User: The target is a bacterial AraC-like DNA-binding protein: MDSLNLNSTAAVPGSSAVPHFSPPDAARVRELASLVARHAPREGICPTSIPRVSAIKLSAPSDELVHALHQPAVCIIAQGAKRVMLRDEVYDYDASRFLVFSTDLPISAQVTHAKSSEPYLCFRLDLDPAEISELVLQAGPPPARRAATQRGLFLSSVSNGMLDAAIRLMHLLDSPEDAAALAPLATRELVYRLLRSEQGERLAQVARADSHANRVMRAVSRLKSNFAEPLKLDELARECCMSTSSLHHHFRAVTAMSPLQYQKQLRLQEARRLLLSEGMEVSKAGYSVGYESASQFSREYSRLFGVPPSKDVSRFEMMAG

The starting minibinder is: SKEKFLKKLKKKYIFVFFGFELSHEARKELFKEFERIVDSGEVNKESIRRFAKMVRYYLKNEK

Co-folded model of the target and the binder:
Amino acid sequence: MDSLNLNSTAAVPGSSAVPHFSPPDAARVRELASLVARHAPREGICPTSIPRVSAIKLSAPSDELVHALHQPAVCIIAQGAKRVMLRDEVYDYDASRFLVFSTDLPISAQVTHAKSSEPYLCFRLDLDPAEISELVLQAGPPPARRAATQRGLFLSSVSNGMLDAAIRLMHLLDSPEDAAALAPLATRELVYRLLRSEQGERLAQVARADSHANRVMRAVSRLKSNFAEPLKLDELARECCMSTSSLHHHFRAVTAMSPLQYQKQLRLQEARRLLLSEGMEVSKAGYSVGYESASQFSREYSRLFGVPPSKDVSRFEMMAG
Amino acid sequence: SKEKFLKKLKKKYIFVFFGFELSHEARKELFKEFERIVDSGEVNKESIRRFAKMVRYYLKNEK
């Protein structure tokens, strides 16, 4: 038994040197790419008429990192390649693997392979914890495979069954009279196949109210609602029915960061939105997200985004004019 | 050029185009307004300001 499969998931993300299973059928991958391109009329994430389903197109590699709080989703690349970073962990993937976010995670990302004649194309389905819970009840919980791995971001091999479900979903965009009845069935099949995949237990855990992963998700939700206020770790732990040491341990296991580090990500990403999208003054943006020191705000902003806040603002204004 | 303006707009509103913190329905409405602005050719400070107000509205009313 090769024990490296679970313990080294983050060590060599995106490597295709040793396929785990048969590679996905090239014709299915090409069909999904064609469907994604058809339903992505513009650059970026294009929402579709089917709930939770989006088509993503980028015609050039990213020239800088994109920072986002990524919500729970499964992402299946049909063309091109992408790098996602969670703290120091790097996840490189292409059509041979899919990426799952089982909880909200602050990440940085960049499309690494794309051009106008061959754009990056990705299918995205947002994950619904209620649907996951229902499927676990119906099909039984997936078996515990080894020592629990808790990271809320993971890669897994794409199967032809998953591709078939995604293709059926995308075809329904051309048949809206059928979509209301049939899209939930194809969505449910895709989620079921995720639960039965090699990493399915990680996904099932977020649906179990008594699991550490579910409790960390509750802590994340709390932080998202109150990140501008000072962090009170013992209060957060109590709300999640955990000791402070248990919360700290499992929060890091799921998110790769401490609750305080997570809060800083939320603060800085919201401050950047206020500066760039709403034109808020730099000092006001820092204070509005909970910083008490303009110099600390500027230093931490620069560390995360690579530029000071005032330069970030003037750079964007020059690009707009 | 339209491509240059779209690249700048994408950078400014990256969180809208990557979809975090907004419901699928809110994203659909914002995407429709984005398409309207691009198709009309009125990519300017005023139309971008109106778009930003829509984003703020959905962020406040999605809670």

Where does it sit?

Model: Its three helices span target strands and loops around R42, P47 and V66, and target helices around R273 and F316. Every structure and binding outcome here is computed, not measured.

User: Binder K11 forms a salt bridge with target E64 and touches F316 and M319. Does K11R reduce the predicted hold?

Model: No, the predicted hold is about the same, so the starting design stays. The arginine cannot be placed reliably.

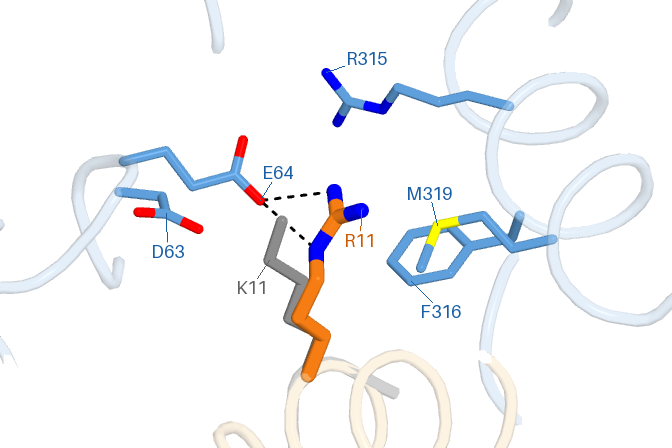
K11R near target E64, F316 and M319, with the old side chain gray, the new orange and target residues blue. Throughout, dashed lines are the polar contacts of just the one model drawn; the description keeps to bonds found in a majority of the models.

User: Binder H24 touches target P47, P51, R52 and V53 and hydrogen-bonds to the backbone of T48, I50 and R52. Is H24F predicted to bind more strongly?

Model: Yes, it is, and it becomes the running best. Phenylalanine keeps all four packing partners without the hydrogen bonds, suggesting that this proline-lined patch prefers a nonpolar ring.

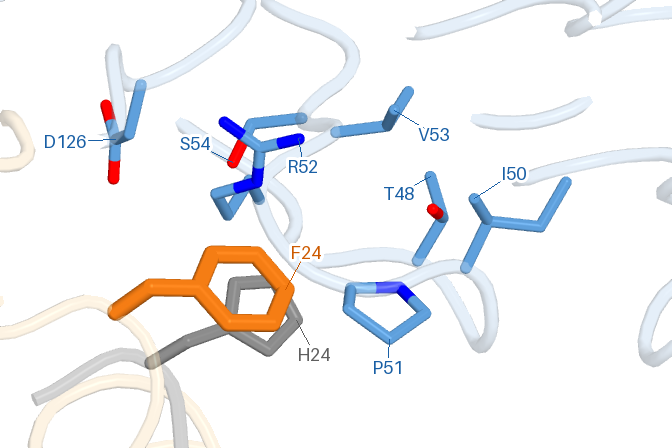
H24F beside target T48, I50, P51, R52 and V53.

User: Binder K8 rests on target A320. True or false: K8R would boost predicted affinity.

Model: False; predicted affinity stays about level, and the mutation is dropped. Arginine keeps the charge and only grazes target M318.

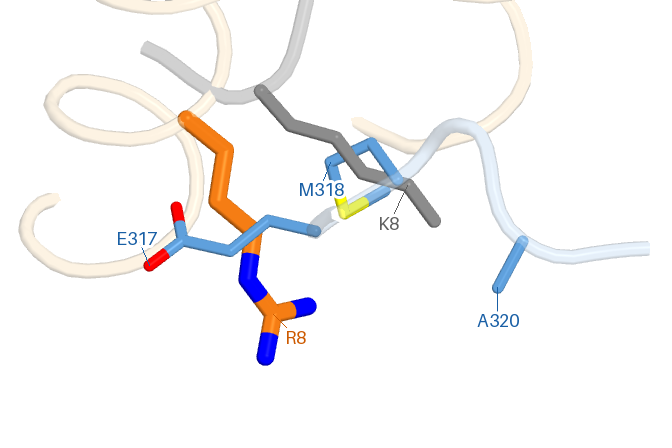
K8R near target E317, M318 and A320.

User: Binder F24 lies against target P47, P51, R52 and V53. What does F24W do to predicted affinity?

Model: It reduces it, so F24 stays. Tryptophan contacts target T48 through R52 and hydrogen-bonds to the backbone of T48 and V53, but leaves P47. The binder shifts, perhaps to accommodate the larger ring.

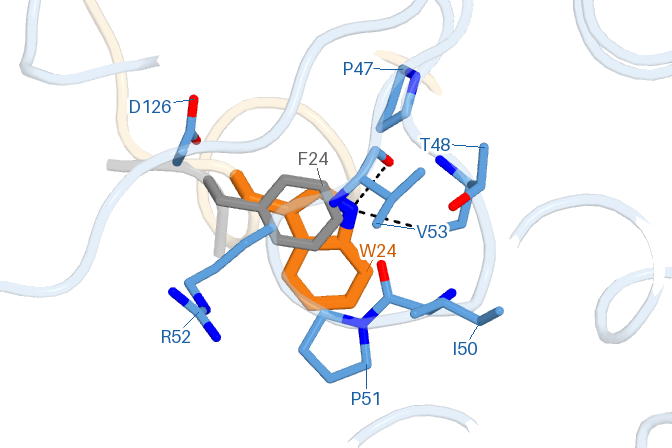
F24W among target P47, T48, P51 and V53.

User: Binder G19 hydrogen-bonds through its backbone to target R124. With G19N, should we expect improvement?

Model: Yes, improvement is expected, and G19N is kept. The binder shifts, and asparagine touches target V66 while hydrogen-bonding to R272 and the H67 backbone. It probably helps by bridging a target strand and helix.

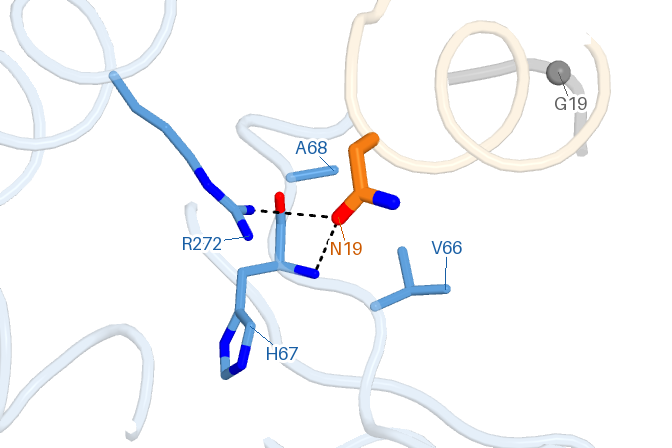
G19N near target V66, H67 and R272, with the old binder laid onto the new pose.

User: Binder F18 contacts target G44, I45, I56, L58 and V66, and binder F31 contacts target R42, C46 and P47. Binder K8 brushes target M318 and M319, and binder V38 brushes target R42. Do K8L, F18S, F31L and V38I together reduce the predicted hold?

Model: Yes, the predicted hold is far weaker, and none is kept. No reliable pose emerges. Losing two aromatic rings may matter, but no single mutation can be blamed.

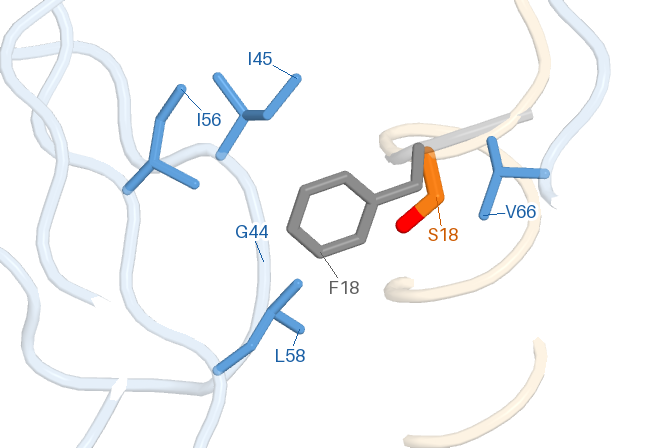
F18S beside target G44, I45, I56, L58 and V66.

User: Binder K63 pairs with target E270 and lies against the like-charged R273. Is K63R predicted to bind more strongly?

Model: No, it appears comparable, so K63 stays. In a shifted pose, arginine only skims target K224. A new salt bridge from binder R56 to target E278 may offset the lost one.

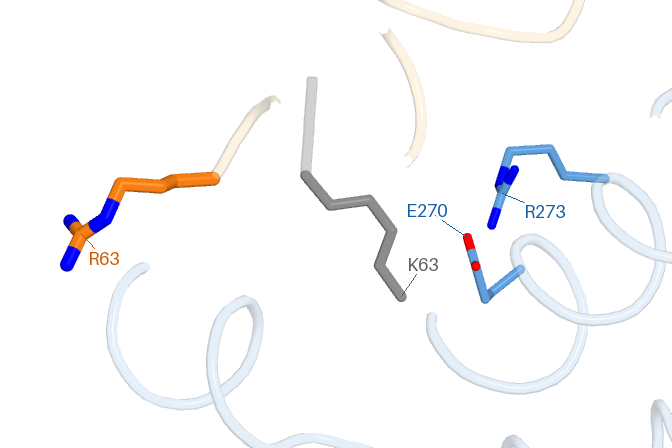
K63R near target E270 and R273.

User: Binder F18, F24 and F31 cover the target surface around I45, P51 and C46, while binder K63 pairs with target E270. True or false: F18Q, F24K, F31K and K63I would boost predicted affinity.

Model: False; predicted affinity falls steeply, and the running best stands. The new contacts are uncertain, though replacing three rings with polar side chains plausibly removes too much hydrophobic packing.

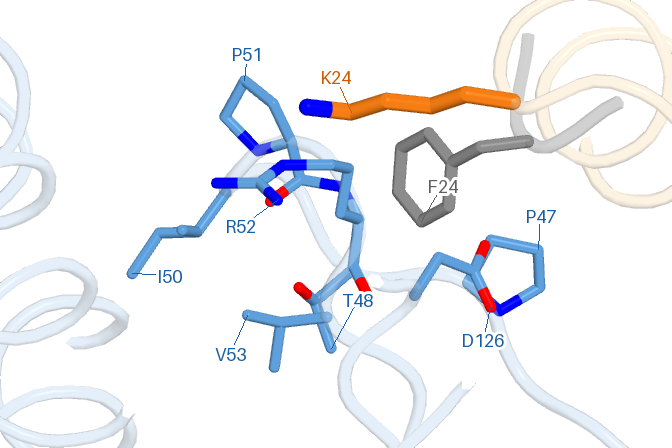
F24K near target P47, P51, R52 and V53, with the variant laid onto the earlier pose.

User: Binder K12 touches target F316 and A320, and binder F15 touches target R272, F316 and M319. Target R42 pairs with binder E35 and brushes binder V38. What do K12L, F15Y, E35R and V38I do to predicted affinity?

Model: They reduce it sharply and are discarded. There is no dependable pose. E35R may repel target R42, but its effect is not isolated.

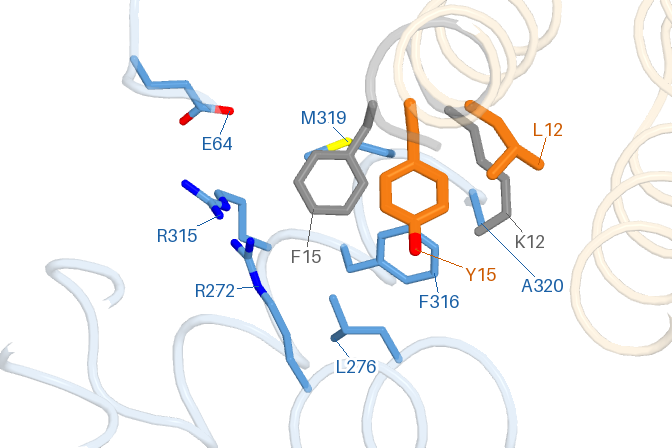
F15Y and K12L near target R272, F316, M319 and A320, with the variant laid onto the earlier pose.

User: Binder F18 nestles against target G44, I45, I56, L58 and V66. If we introduced F18E, should we expect improvement?

Model: No, expect no meaningful change; F18 stays. Glutamate retains only target V66, and the contacts do not explain why losing so much packing costs so little.

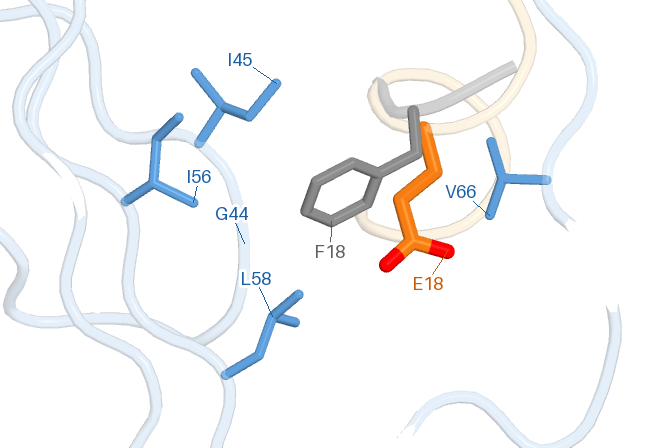
F18E beside target I45, I56, L58 and V66.

User: Binder F18, F24 and F31 still sit by target I45, P51 and C46, and binder E35 pairs with target R42. Do F18Q, F24H, F31W and E35Q loosen the predicted hold?

Model: Yes, greatly, so none is carried forward. The pose is uncertain. Undoing the favorable H24F and neutralizing a salt-bridge partner could both contribute.

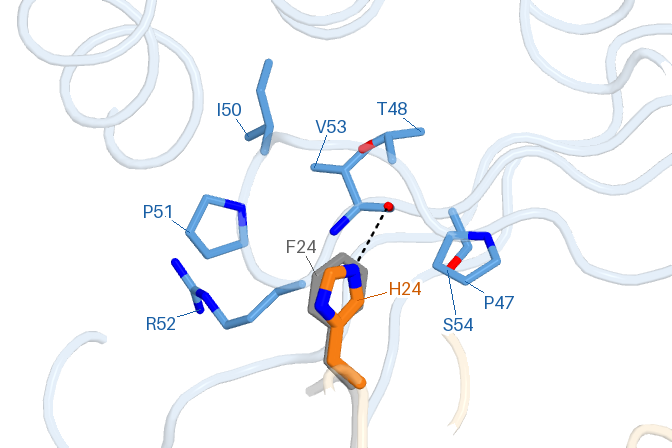
F24H beside target P47, P51, R52 and V53.

User: Binder F15 meets target R272, F316 and M319. Binder F20 and F34 touch target L276 and R42 respectively, and binder R27 pairs with target D126 near R124. Is the variant with F15Y, F20M, R27Y and F34Y predicted to bind more strongly?

Model: No, predicted binding is far weaker, and the running best is unchanged. With no trustworthy pose, buried hydroxyls or the lost salt bridge are only possible causes.

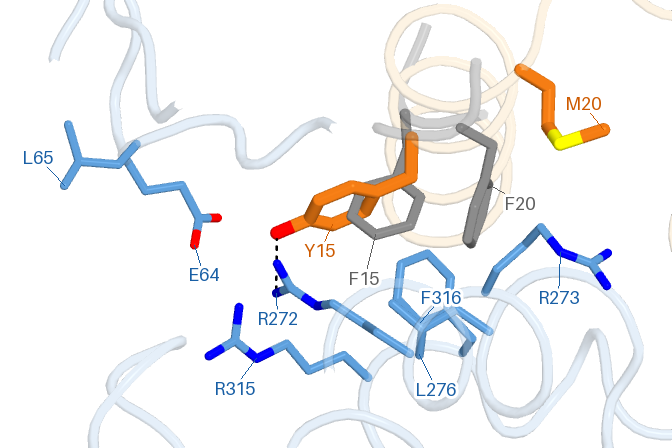
F15Y and F20M near target R272, R273, L276 and F316.

User: Binder K8 grazes target M318 and M319, and binder K28 grazes target P47, T48 and S49. Binder R49 has no steady contact, while binder R56 touches target S277. True or false: K8R, K28L, R49K and R56K would boost predicted affinity.

Model: True, predicted affinity rises, and all four join the running best. The pose shifts: binder L28 settles on target P47 and T48, binder R8 brushes target A320, and neither new lysine makes steady contact. Leucine's nonpolar packing is a plausible contributor, though it is not tested alone.

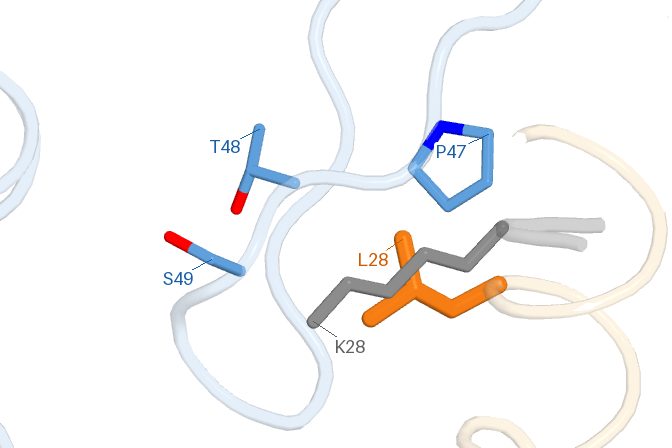
K28L beside target P47, T48 and S49.

User: Binder F24 still touches target P47, P51, R52 and V53. What does F24L do to predicted affinity?

Model: It lowers it greatly, so F24 stays. The binder moves, and leucine reaches only target P51. Given the histidine and tryptophan results, this patch seems to want a nonpolar ring of phenylalanine's size.

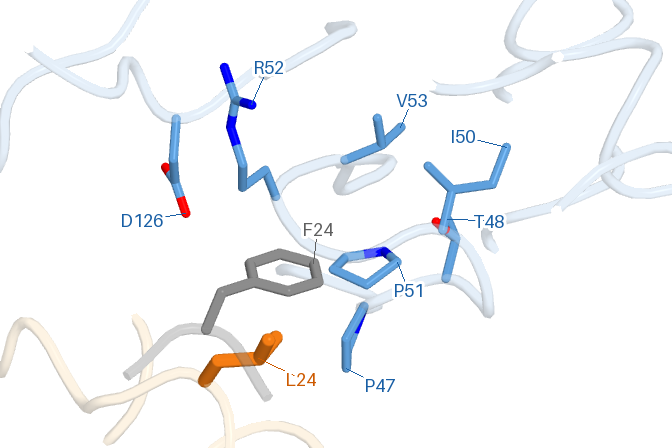
F24L among target P47, P51, R52 and V53.

User: Binder K12 hydrogen-bonds to the backbone of target S277. Should we expect K12Q to improve the binder?

Model: Yes, a large improvement is expected, and K12Q is kept. In a shifted pose, glutamine lies against target M319 and A320, and binder R8 hydrogen-bonds to the backbone of target M318. A neutral side chain probably suits this nonpolar surface better.

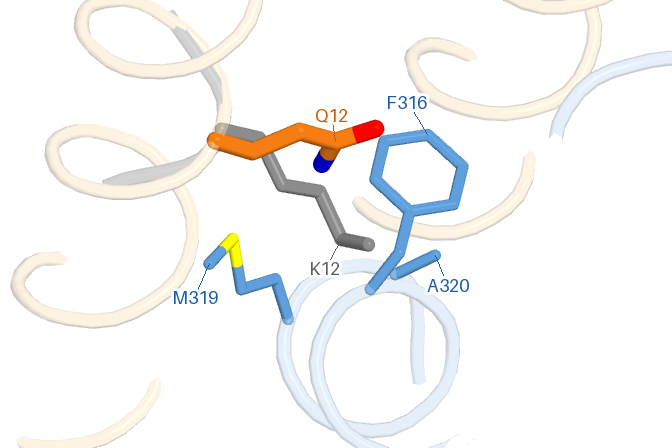
K12Q near target F316, M319 and A320, with the old binder laid onto the new pose.

User: Binder E62 makes only glancing contact with target R273. Does E62A reduce the predicted hold?

Model: No, the predicted hold is essentially unaffected, and E62 stays. Alanine also just grazes target R273, so this position probably contributes little.

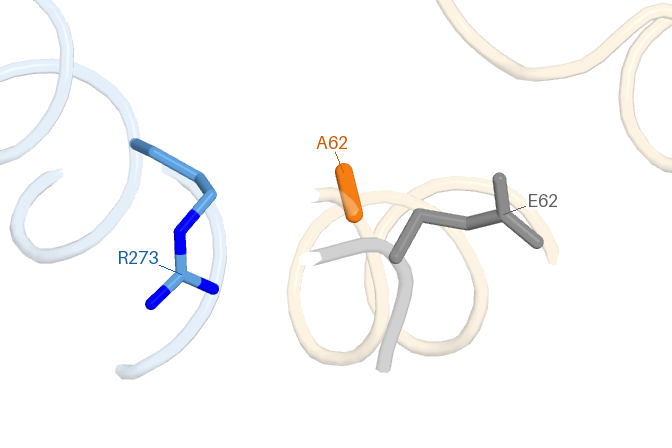
E62A near target R273.

User: Binder L59 rests on target S277, and its backbone hydrogen-bonds to target R273. Is L59F predicted to bind more strongly?

Model: No, it is predicted to bind far more weakly and is dropped. Phenylalanine leans on target R273 without the hydrogen bond, and binder K11 and Q12 lose target M319. The bulkier ring may push the binder out of position.

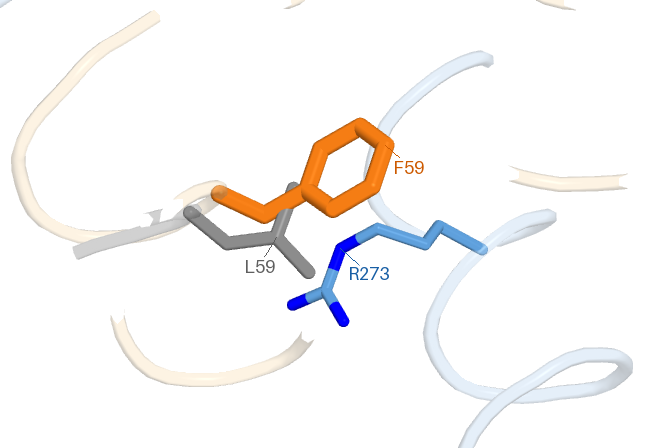
L59F near target R273, with the old binder laid onto the new pose.

User: Which design is best after these rounds?

Model: It carries K8R, K12Q, G19N, H24F, K28L, R49K and R56K, has a confidently modelled interface, and is predicted to bind far better than the start: SKEKFLKRLKKQYIFVFFNFELSFEARLELFKEFERIVDSGEVNKESIKRFAKMVKYYLKNEK

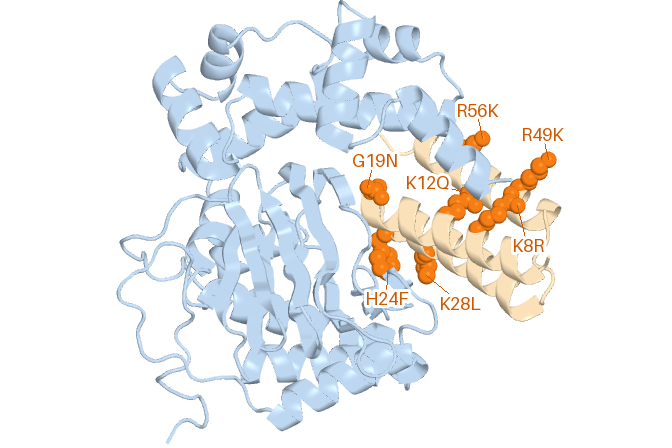
The final complex, with the target pale blue, the binder pale orange and side chains that differ from the start as orange spheres.

User: What does this target want from a binder?

Model: The predictions favor phenylalanine at binder position 24 against target P47 and P51, asparagine at 19 bridging target H67 and R272, and glutamine at 12 against target M319 and A320. They also prefer leucine to phenylalanine at 59, beside target S277.

Less certainly, because these changed only in groups, they favor binder L28 and F31 on target P47, binder F15 and F20 around target R272 and L276, and binder E35 opposite target R42. Binder F18 tolerates glutamate despite its broad packing, and the single mutations at 8, 11, 62 and 63 change little.

The predictions argue against histidine, tryptophan or leucine at binder position 24, a bulky ring at 59, and replacing several interface phenylalanines at once.